# Side-chain substitutions in a nanobody designed against SoxS

The target was the regulatory protein SoxS from Rhodobacterales: MHLLKPLIFAASVSVLAAGTDHAVAEPQLIMVDQPGCIYCERWEAEIGPAYPKTAEGQFAPLLRADLREGPPDGVSYARRVTFTPTFILIEDGTELARLDGYPGEDFFWPLLTRLLTENTDFASQKPAETVQN

The starting binder was a nanobody (VHH), numbered here sequentially along its chain: QVQLVESGGGLVQAGGSLRLSCAASGITFSSYLMGWYRQAPGKERELVAGITSSGDFTYYADSVKGRFTISRDNAKNTVYLQMNSLKPEDTAVYYCAAKAGIGYEEDYWGQGTQVTVSS

The predicted pose of the binder on its target:
Amino acid sequence: MHLLKPLIFAASVSVLAAGTDHAVAEPQLIMVDQPGCIYCERWEAEIGPAYPKTAEGQFAPLLRADLREGPPDGVSYARRVTFTPTFILIEDGTELARLDGYPGEDFFWPLLTRLLTENTDFASQKPAETVQN
Amino acid sequence: QVQLVESGGGLVQAGGSLRLSCAASGITFSSYLMGWYRQAPGKERELVAGITSSGDFTYYADSVKGRFTISRDNAKNTVYLQMNSLKPEDTAVYYCAAKAGIGYEEDYWGQGTQVTVSS
């Protein structure tokens, strides 16, 4: 009869539940593009179909922005974008980091994964894939 | 005319070290991401290490992490690969690559340098 003290266990659970509000402000990856951008077209062909199915793409969903139209509503870039593609990691409308250009599929994933692990709470992904010529 | 010229390859015993160099000419070197690739006989070419144009990010394949170090000297238009604790599995032709990935710039490749690690 002296072992029924369940009251203490309930208090710790309530504090952790409040953290879910920050999941709405999850990171996004902005791809800044423009018409006629050859490396943007390569990214769309090589990465685009797979991106939303990866852990990286689910953690930081892609948003496309046009170079000449500037940042999407509610977004600030840390500096001017001067070439395409430029990939900008955004959280709460603020630039955390960026990747300059698309150097091919074999470089994109490891660079993106490192960008995410260094600037967010993203769990690290698997290492580099084999490169095809 | 663009050239990427690798050097520093050779024959080395397992556990040894080599330092590869890649000297670039005919490009604005500081604008390029640089990579070291390797291709062993009967294997596909693989990315081994990469470094961003400013040097603020580096990448390593899992098979070489902790043993290989990529660096660049933009004043000398040169990228390096320090290879320590070499294994027979590291035997390959090593290629330097300059990757633009922007606008209308082209990617460039060196001719390769042989690295042979004897057991």

All structures and binding outcomes below were predicted by computer, and none was measured.

1. It seemed from the prediction that D107S, placed in the starting design, was highly unfavorable to binding. Asp107, in the binder's CDR3, had formed a hydrogen bond with target Tyr39. Serine is shorter and uncharged, and may have been unable to replace the carboxylate as a partner for the tyrosine hydroxyl. The variant had no reliable docked position, so this explanation rested on the old contact alone. The starting design remained the baseline.

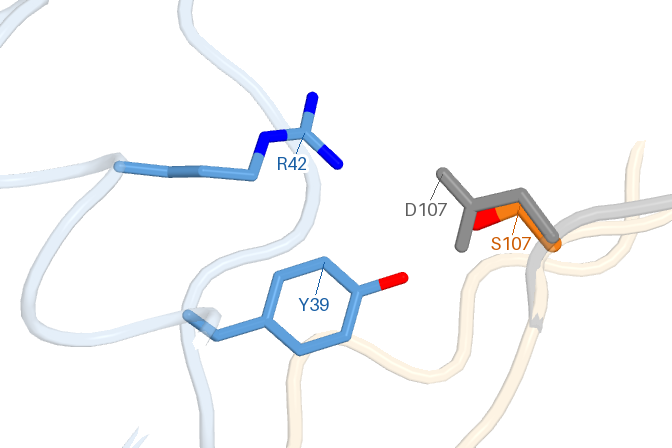
The D107S substitution near target Tyr39 and Arg42, with the old side chain in gray, the new one in orange and target residues in blue. Here and below, any dashes link polar atoms that lie close in one sampled model; the text goes by what most predictions agree on, which may be fewer bonds.

2. Carrying G50W and G101F, the binder formed a weaker predicted interaction with the target than the baseline did. Gly50 in CDR2 had only grazed target Phe107, while Gly101 in CDR3 had made a backbone-to-backbone hydrogen bond with target Tyr102. Large rings in place of two glycines could have crowded the interface or strained the binder's backbone. The complex could not be modelled with confidence, and the effects of the two substitutions could not be separated. Neither was kept.

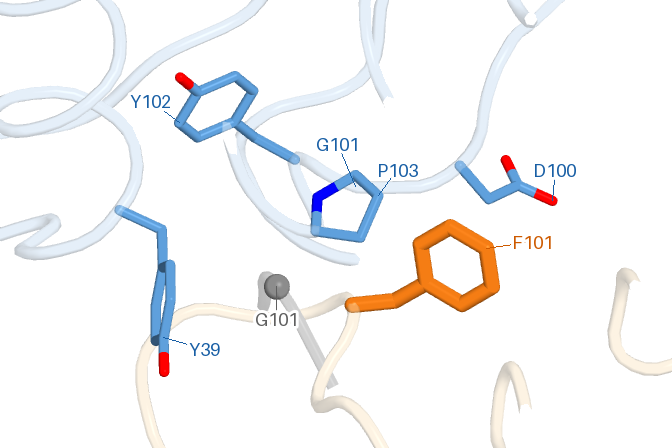
The G101F substitution, shown with target Tyr39 and the stretch from Asp100 to Pro103.

3. In the G50L variant, the binder's predicted hold on the target was much weaker. Leucine might have been expected to turn the glancing contact with target Phe107 into hydrophobic packing, but no dependable binding arrangement emerged. Its branched, nonpolar side chain possibly fitted poorly among the surrounding residues of this design. The baseline kept Gly50.

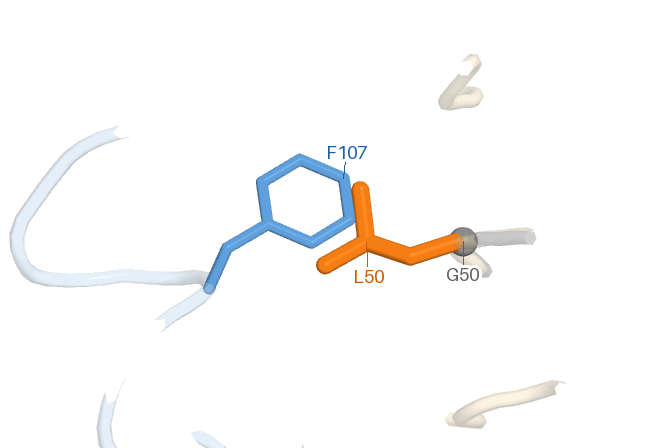
The G50L variant laid onto the baseline's pose, with target Phe107.

4. Against the target, L33Y made for a better binder in the prediction. Leu33 in CDR1 had rested against target Pro103 and Phe107. Tyr33 preserved both contacts, extended the packing to target Asp100 and Leu111, and formed a hydrogen bond with the backbone of Asp100. Tyrosine appeared to suit the site because it offered both a broad ring for the nonpolar surface and a polar tip for the backbone at its edge. This variant became the baseline.

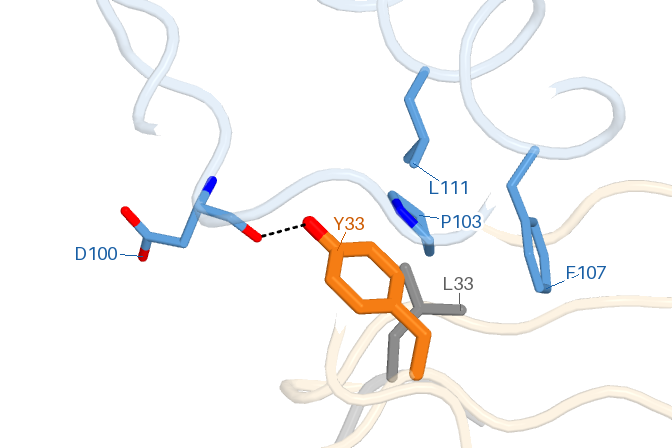
The L33Y substitution, shown with target Asp100, Pro103, Phe107 and Leu111.

5. From what the model said, G101W likely diminished binding. The binder's backbone hydrogen bond with target Tyr102 survived, and the tryptophan lay against target Phe83, Asp100, Gly101, Tyr102 and Pro103. These added contacts did not explain the decline. One possibility was that glycine, which can adopt backbone angles that are costly for other residues, let CDR3 approach the target with less strain. The substitution was discarded.

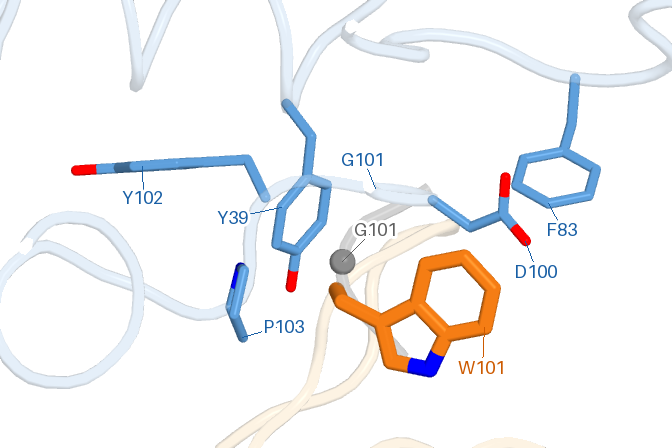
The G101W substitution, shown with target Phe83 and the stretch from Asp100 to Pro103.

6. In silico, the affinity of the variant with Y33S and G101S declined sharply relative to the baseline. Binder Ser33 touched only target Phe107, giving up the hydrogen bond to Asp100 and the packing on Asp100, Pro103 and Leu111. Binder Ser101 kept the backbone bond with target Tyr102 and lay against target Gly101, Tyr102 and Pro103. Loss of the tyrosine ring was the more visible cost, but a penalty for replacing the glycine could not be excluded. The baseline was unchanged.

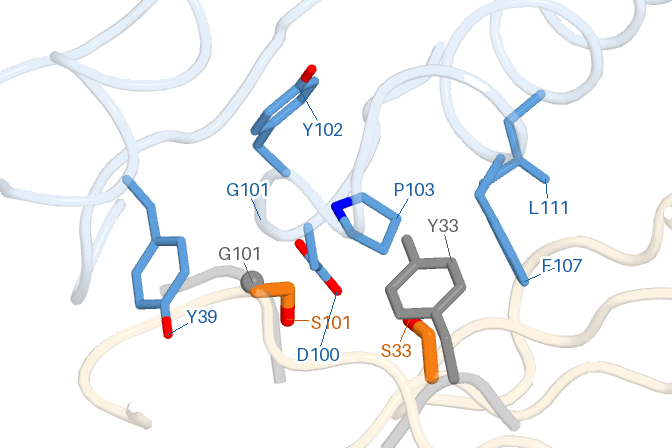
The Y33S and G101S substitutions, shown with target Asp100 through Pro103, Phe107 and Leu111.

7. It seemed that Y33E, when modelled in the baseline, was strongly unfavorable to binding. The variant could not be placed reliably on the target. Glutamate would have brought a negative charge to the nonpolar surface of target Pro103, Phe107 and Leu111, close to the like charge of Asp100. The cost of burying that charge, together with the missing ring, was a plausible cause. Binder Tyr33 was retained.

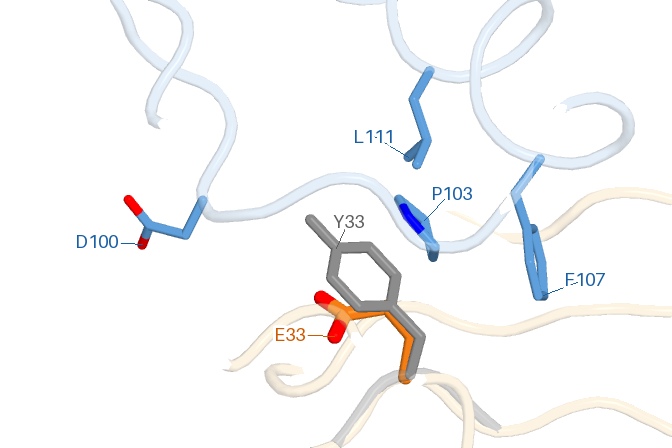
The Y33E variant laid onto the baseline's pose, with target Asp100, Pro103, Phe107 and Leu111.

8. Carrying G50N and F57L, both in CDR2, the binder formed a stronger predicted interaction than the baseline. Asn50 packed against target Phe107 and Leu111, where glycine had scarcely reached Phe107. Leu57 kept the phenylalanine's contacts with target Leu111 and Arg114 and added Leu115. Elsewhere, binder Lys99 gained a salt bridge with target Asp106. The pair appeared to fit this target helix more closely, although neither substitution could be credited alone. Asparagine is close to leucine in size, so the earlier G50L result may have reflected shape, polarity or the different residues then at positions 33 and 57. Both substitutions entered the baseline.

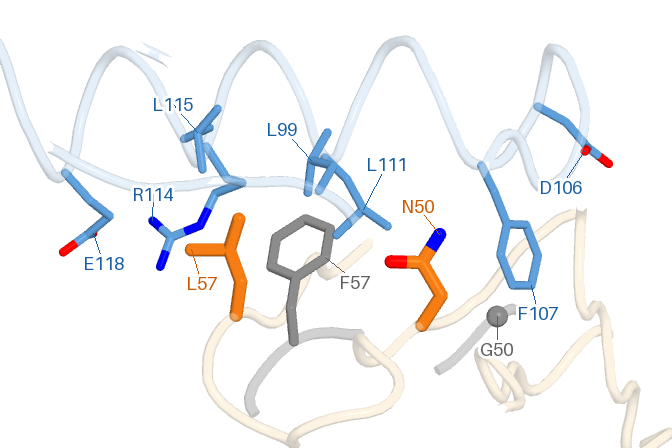
The G50N and F57L substitutions, shown with target Asp106, Phe107, Leu111, Arg114 and Leu115.

9. In the L57F variant, the binder's computed hold on the target was far weaker. The restored phenylalanine touched only target Arg114, losing Leu111 and Leu115, and the binder shifted on the target. Binder Asn50 also parted from Leu111, and the salt bridge between binder Lys99 and target Asp106 disappeared. This reversal isolated position 57 and showed that leucine was preferred when Asn50 was present, perhaps because it nested against the helix better than a rigid, flat ring. Leu57 stayed in the baseline.

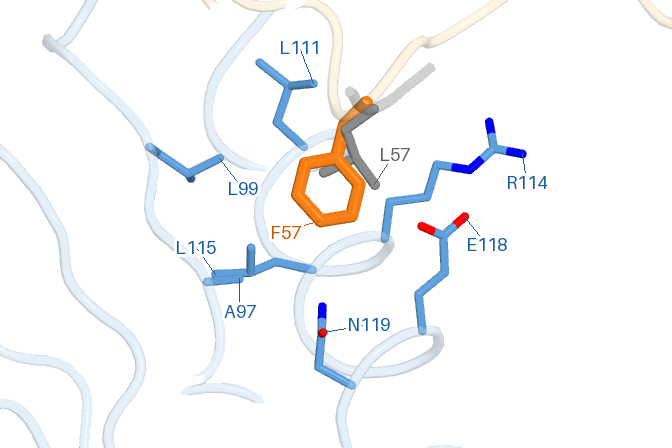
The L57F substitution, shown with target Leu111, Arg114, Leu115 and Glu118.

10. Against the target, Y33L with N50G made for a much worse predicted binder. These reversals left F57L as the only change from the start. Leu33 lost the tyrosine's contacts with target Asp100 and Leu111, and Gly50 again only brushed target Phe107. Binder Tyr37 no longer packed on Phe107, and the Lys99 salt bridge was lost. A backbone hydrogen bond gained between binder Gly103 and target Thr84 evidently did not compensate. Leu57 alone was therefore insufficient, and the baseline kept Tyr33 and Asn50.

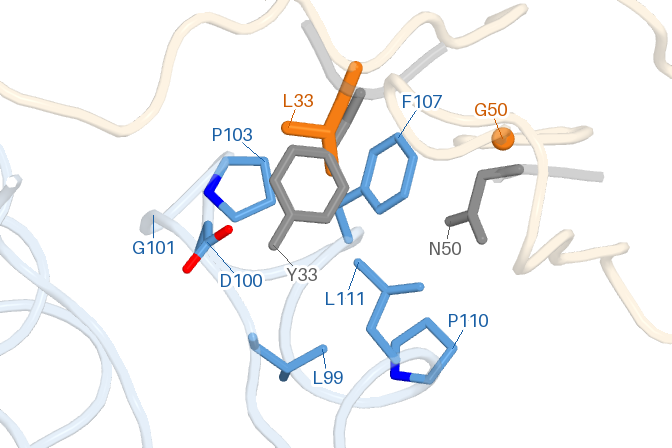
The Y33L and N50G substitutions, shown with target Asp100, Pro103, Phe107 and Leu111.

11. From what the model said, Y104D likely enhanced binding. Tyr104 in CDR3 had packed against target Ile38, whereas the aspartate hardly met it. The contacts thus offered no explanation for the gain. A small, charged residue may simply have been better accommodated in this part of the loop. Asp104 was carried into the baseline.

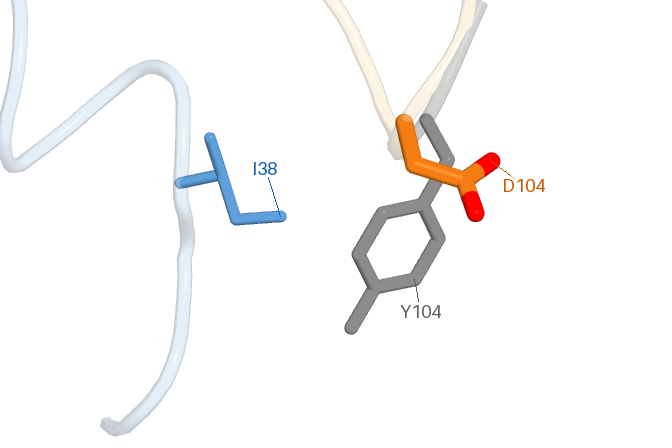
The Y104D substitution, shown with target Ile38.

12. In silico, the I102T variant's affinity was about on par with the baseline. Threonine, branched like isoleucine, maintained this CDR3 residue's contact with target Phe83 and added a hydrogen bond to the backbone of target Thr84. The new bond may have been offset by the smaller nonpolar surface and the cost of taking a hydroxyl out of water. The baseline retained Ile102.

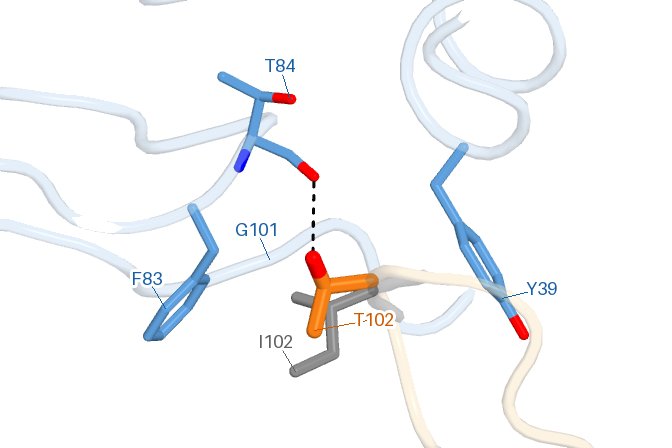
The I102T substitution, shown with target Phe83 and Thr84.

13. It seemed that Y59F, placed in the baseline, was unfavorable to predicted binding. Both rings at this CDR2 position lay against target Pro110 and Arg114, so the contacts did not account for the difference. The tyrosine hydroxyl may have helped by facing solvent or by steadying the binder itself. Tyr59 was kept.

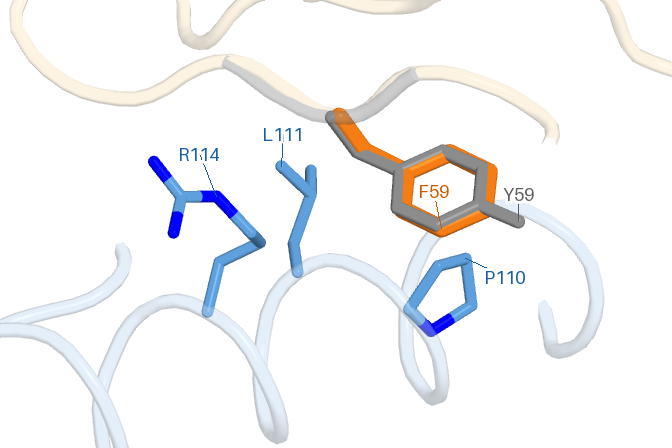
The Y59F substitution, shown with target Pro110, Leu111 and Arg114.

14. Carrying F29S and S31P, both in CDR1, the binder formed a much weaker modelled interaction than the baseline. Neither original residue had touched the target consistently. Ser29 did not do so either, while Pro31 gained a contact with target Phe83. The cause may have lain within the binder, since a phenylalanine at position 29 commonly anchors CDR1 to the domain's core and proline restricts the backbone. Their separate effects were unknown, and neither was adopted.

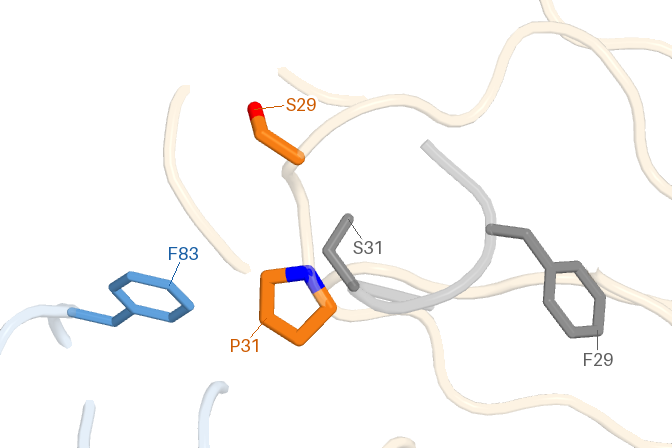
The F29S and S31P substitutions, shown with target Phe83.

15. In the L57P variant, the binder's predicted hold on the target was substantially weaker. Proline kept the contact with target Leu111 but no longer reached Arg114 or Leu115. Binder Tyr59 also lost Arg114, although binder Tyr37 gained packing on target Asp106. Proline's short reach and missing backbone amide hydrogen probably left CDR2 less well matched to the helix. The baseline was unchanged.

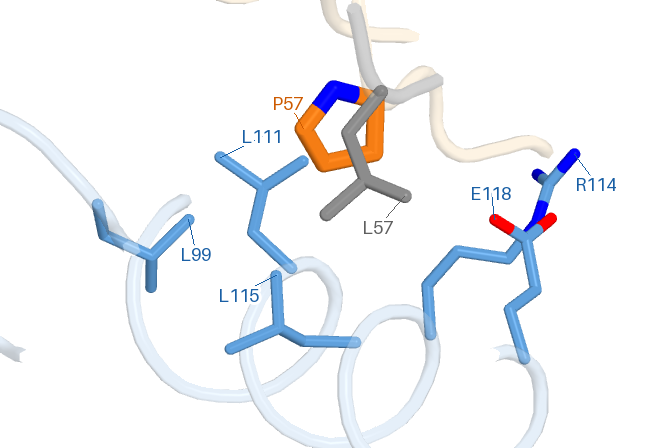
The L57P substitution, shown with target Leu111, Arg114 and Leu115.

The best design was variant 11, which combined L33Y, G50N, F57L and Y104D. It was predicted to bind far better than the starting design, and its interface was modelled with confidence.

Its sequence was: QVQLVESGGGLVQAGGSLRLSCAASGITFSSYYMGWYRQAPGKERELVANITSSGDLTYYADSVKGRFTISRDNAKNTVYLQMNSLKPEDTAVYYCAAKAGIGDEEDYWGQGTQVTVSS

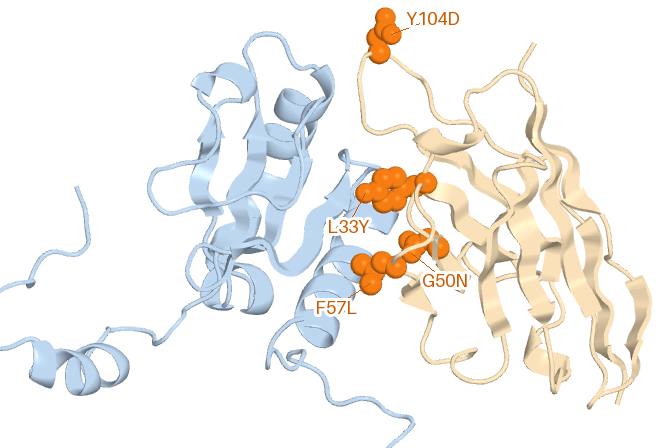
The whole final complex, with the target in pale blue, the binder in pale orange and the side chains that differ from the start as orange spheres.

The predictions favored a binder that closely covered target Pro103 and the helical face bearing Phe107, Pro110, Leu111, Arg114 and Leu115. On the binder, this meant tyrosine at position 33, combining ring packing with a hydrogen bond to the backbone of target Asp100, and a compact asparagine at 50 paired with leucine at 57. Tyrosine was preferred to phenylalanine at 59. Binder Tyr37, Leu47 and Lys99 also enclosed target Phe107, with Tyr37 hydrogen-bonded to target Asp106, though these positions were never varied.

In CDR3, the predictions favored glycine at 101 for the backbone pairing with target Tyr102, either isoleucine or threonine at 102 against target Phe83, and aspartate over tyrosine at 104. They also favored keeping Asp107, although its early bond to target Tyr39 was not among the final contacts. They argued against a small or acidic residue at 33, leucine at 50 in the starting background, phenylalanine or proline at 57, bulk at 101, and the joint replacement of Phe29 and Ser31. Added contacts alone were an unreliable guide to predicted binding.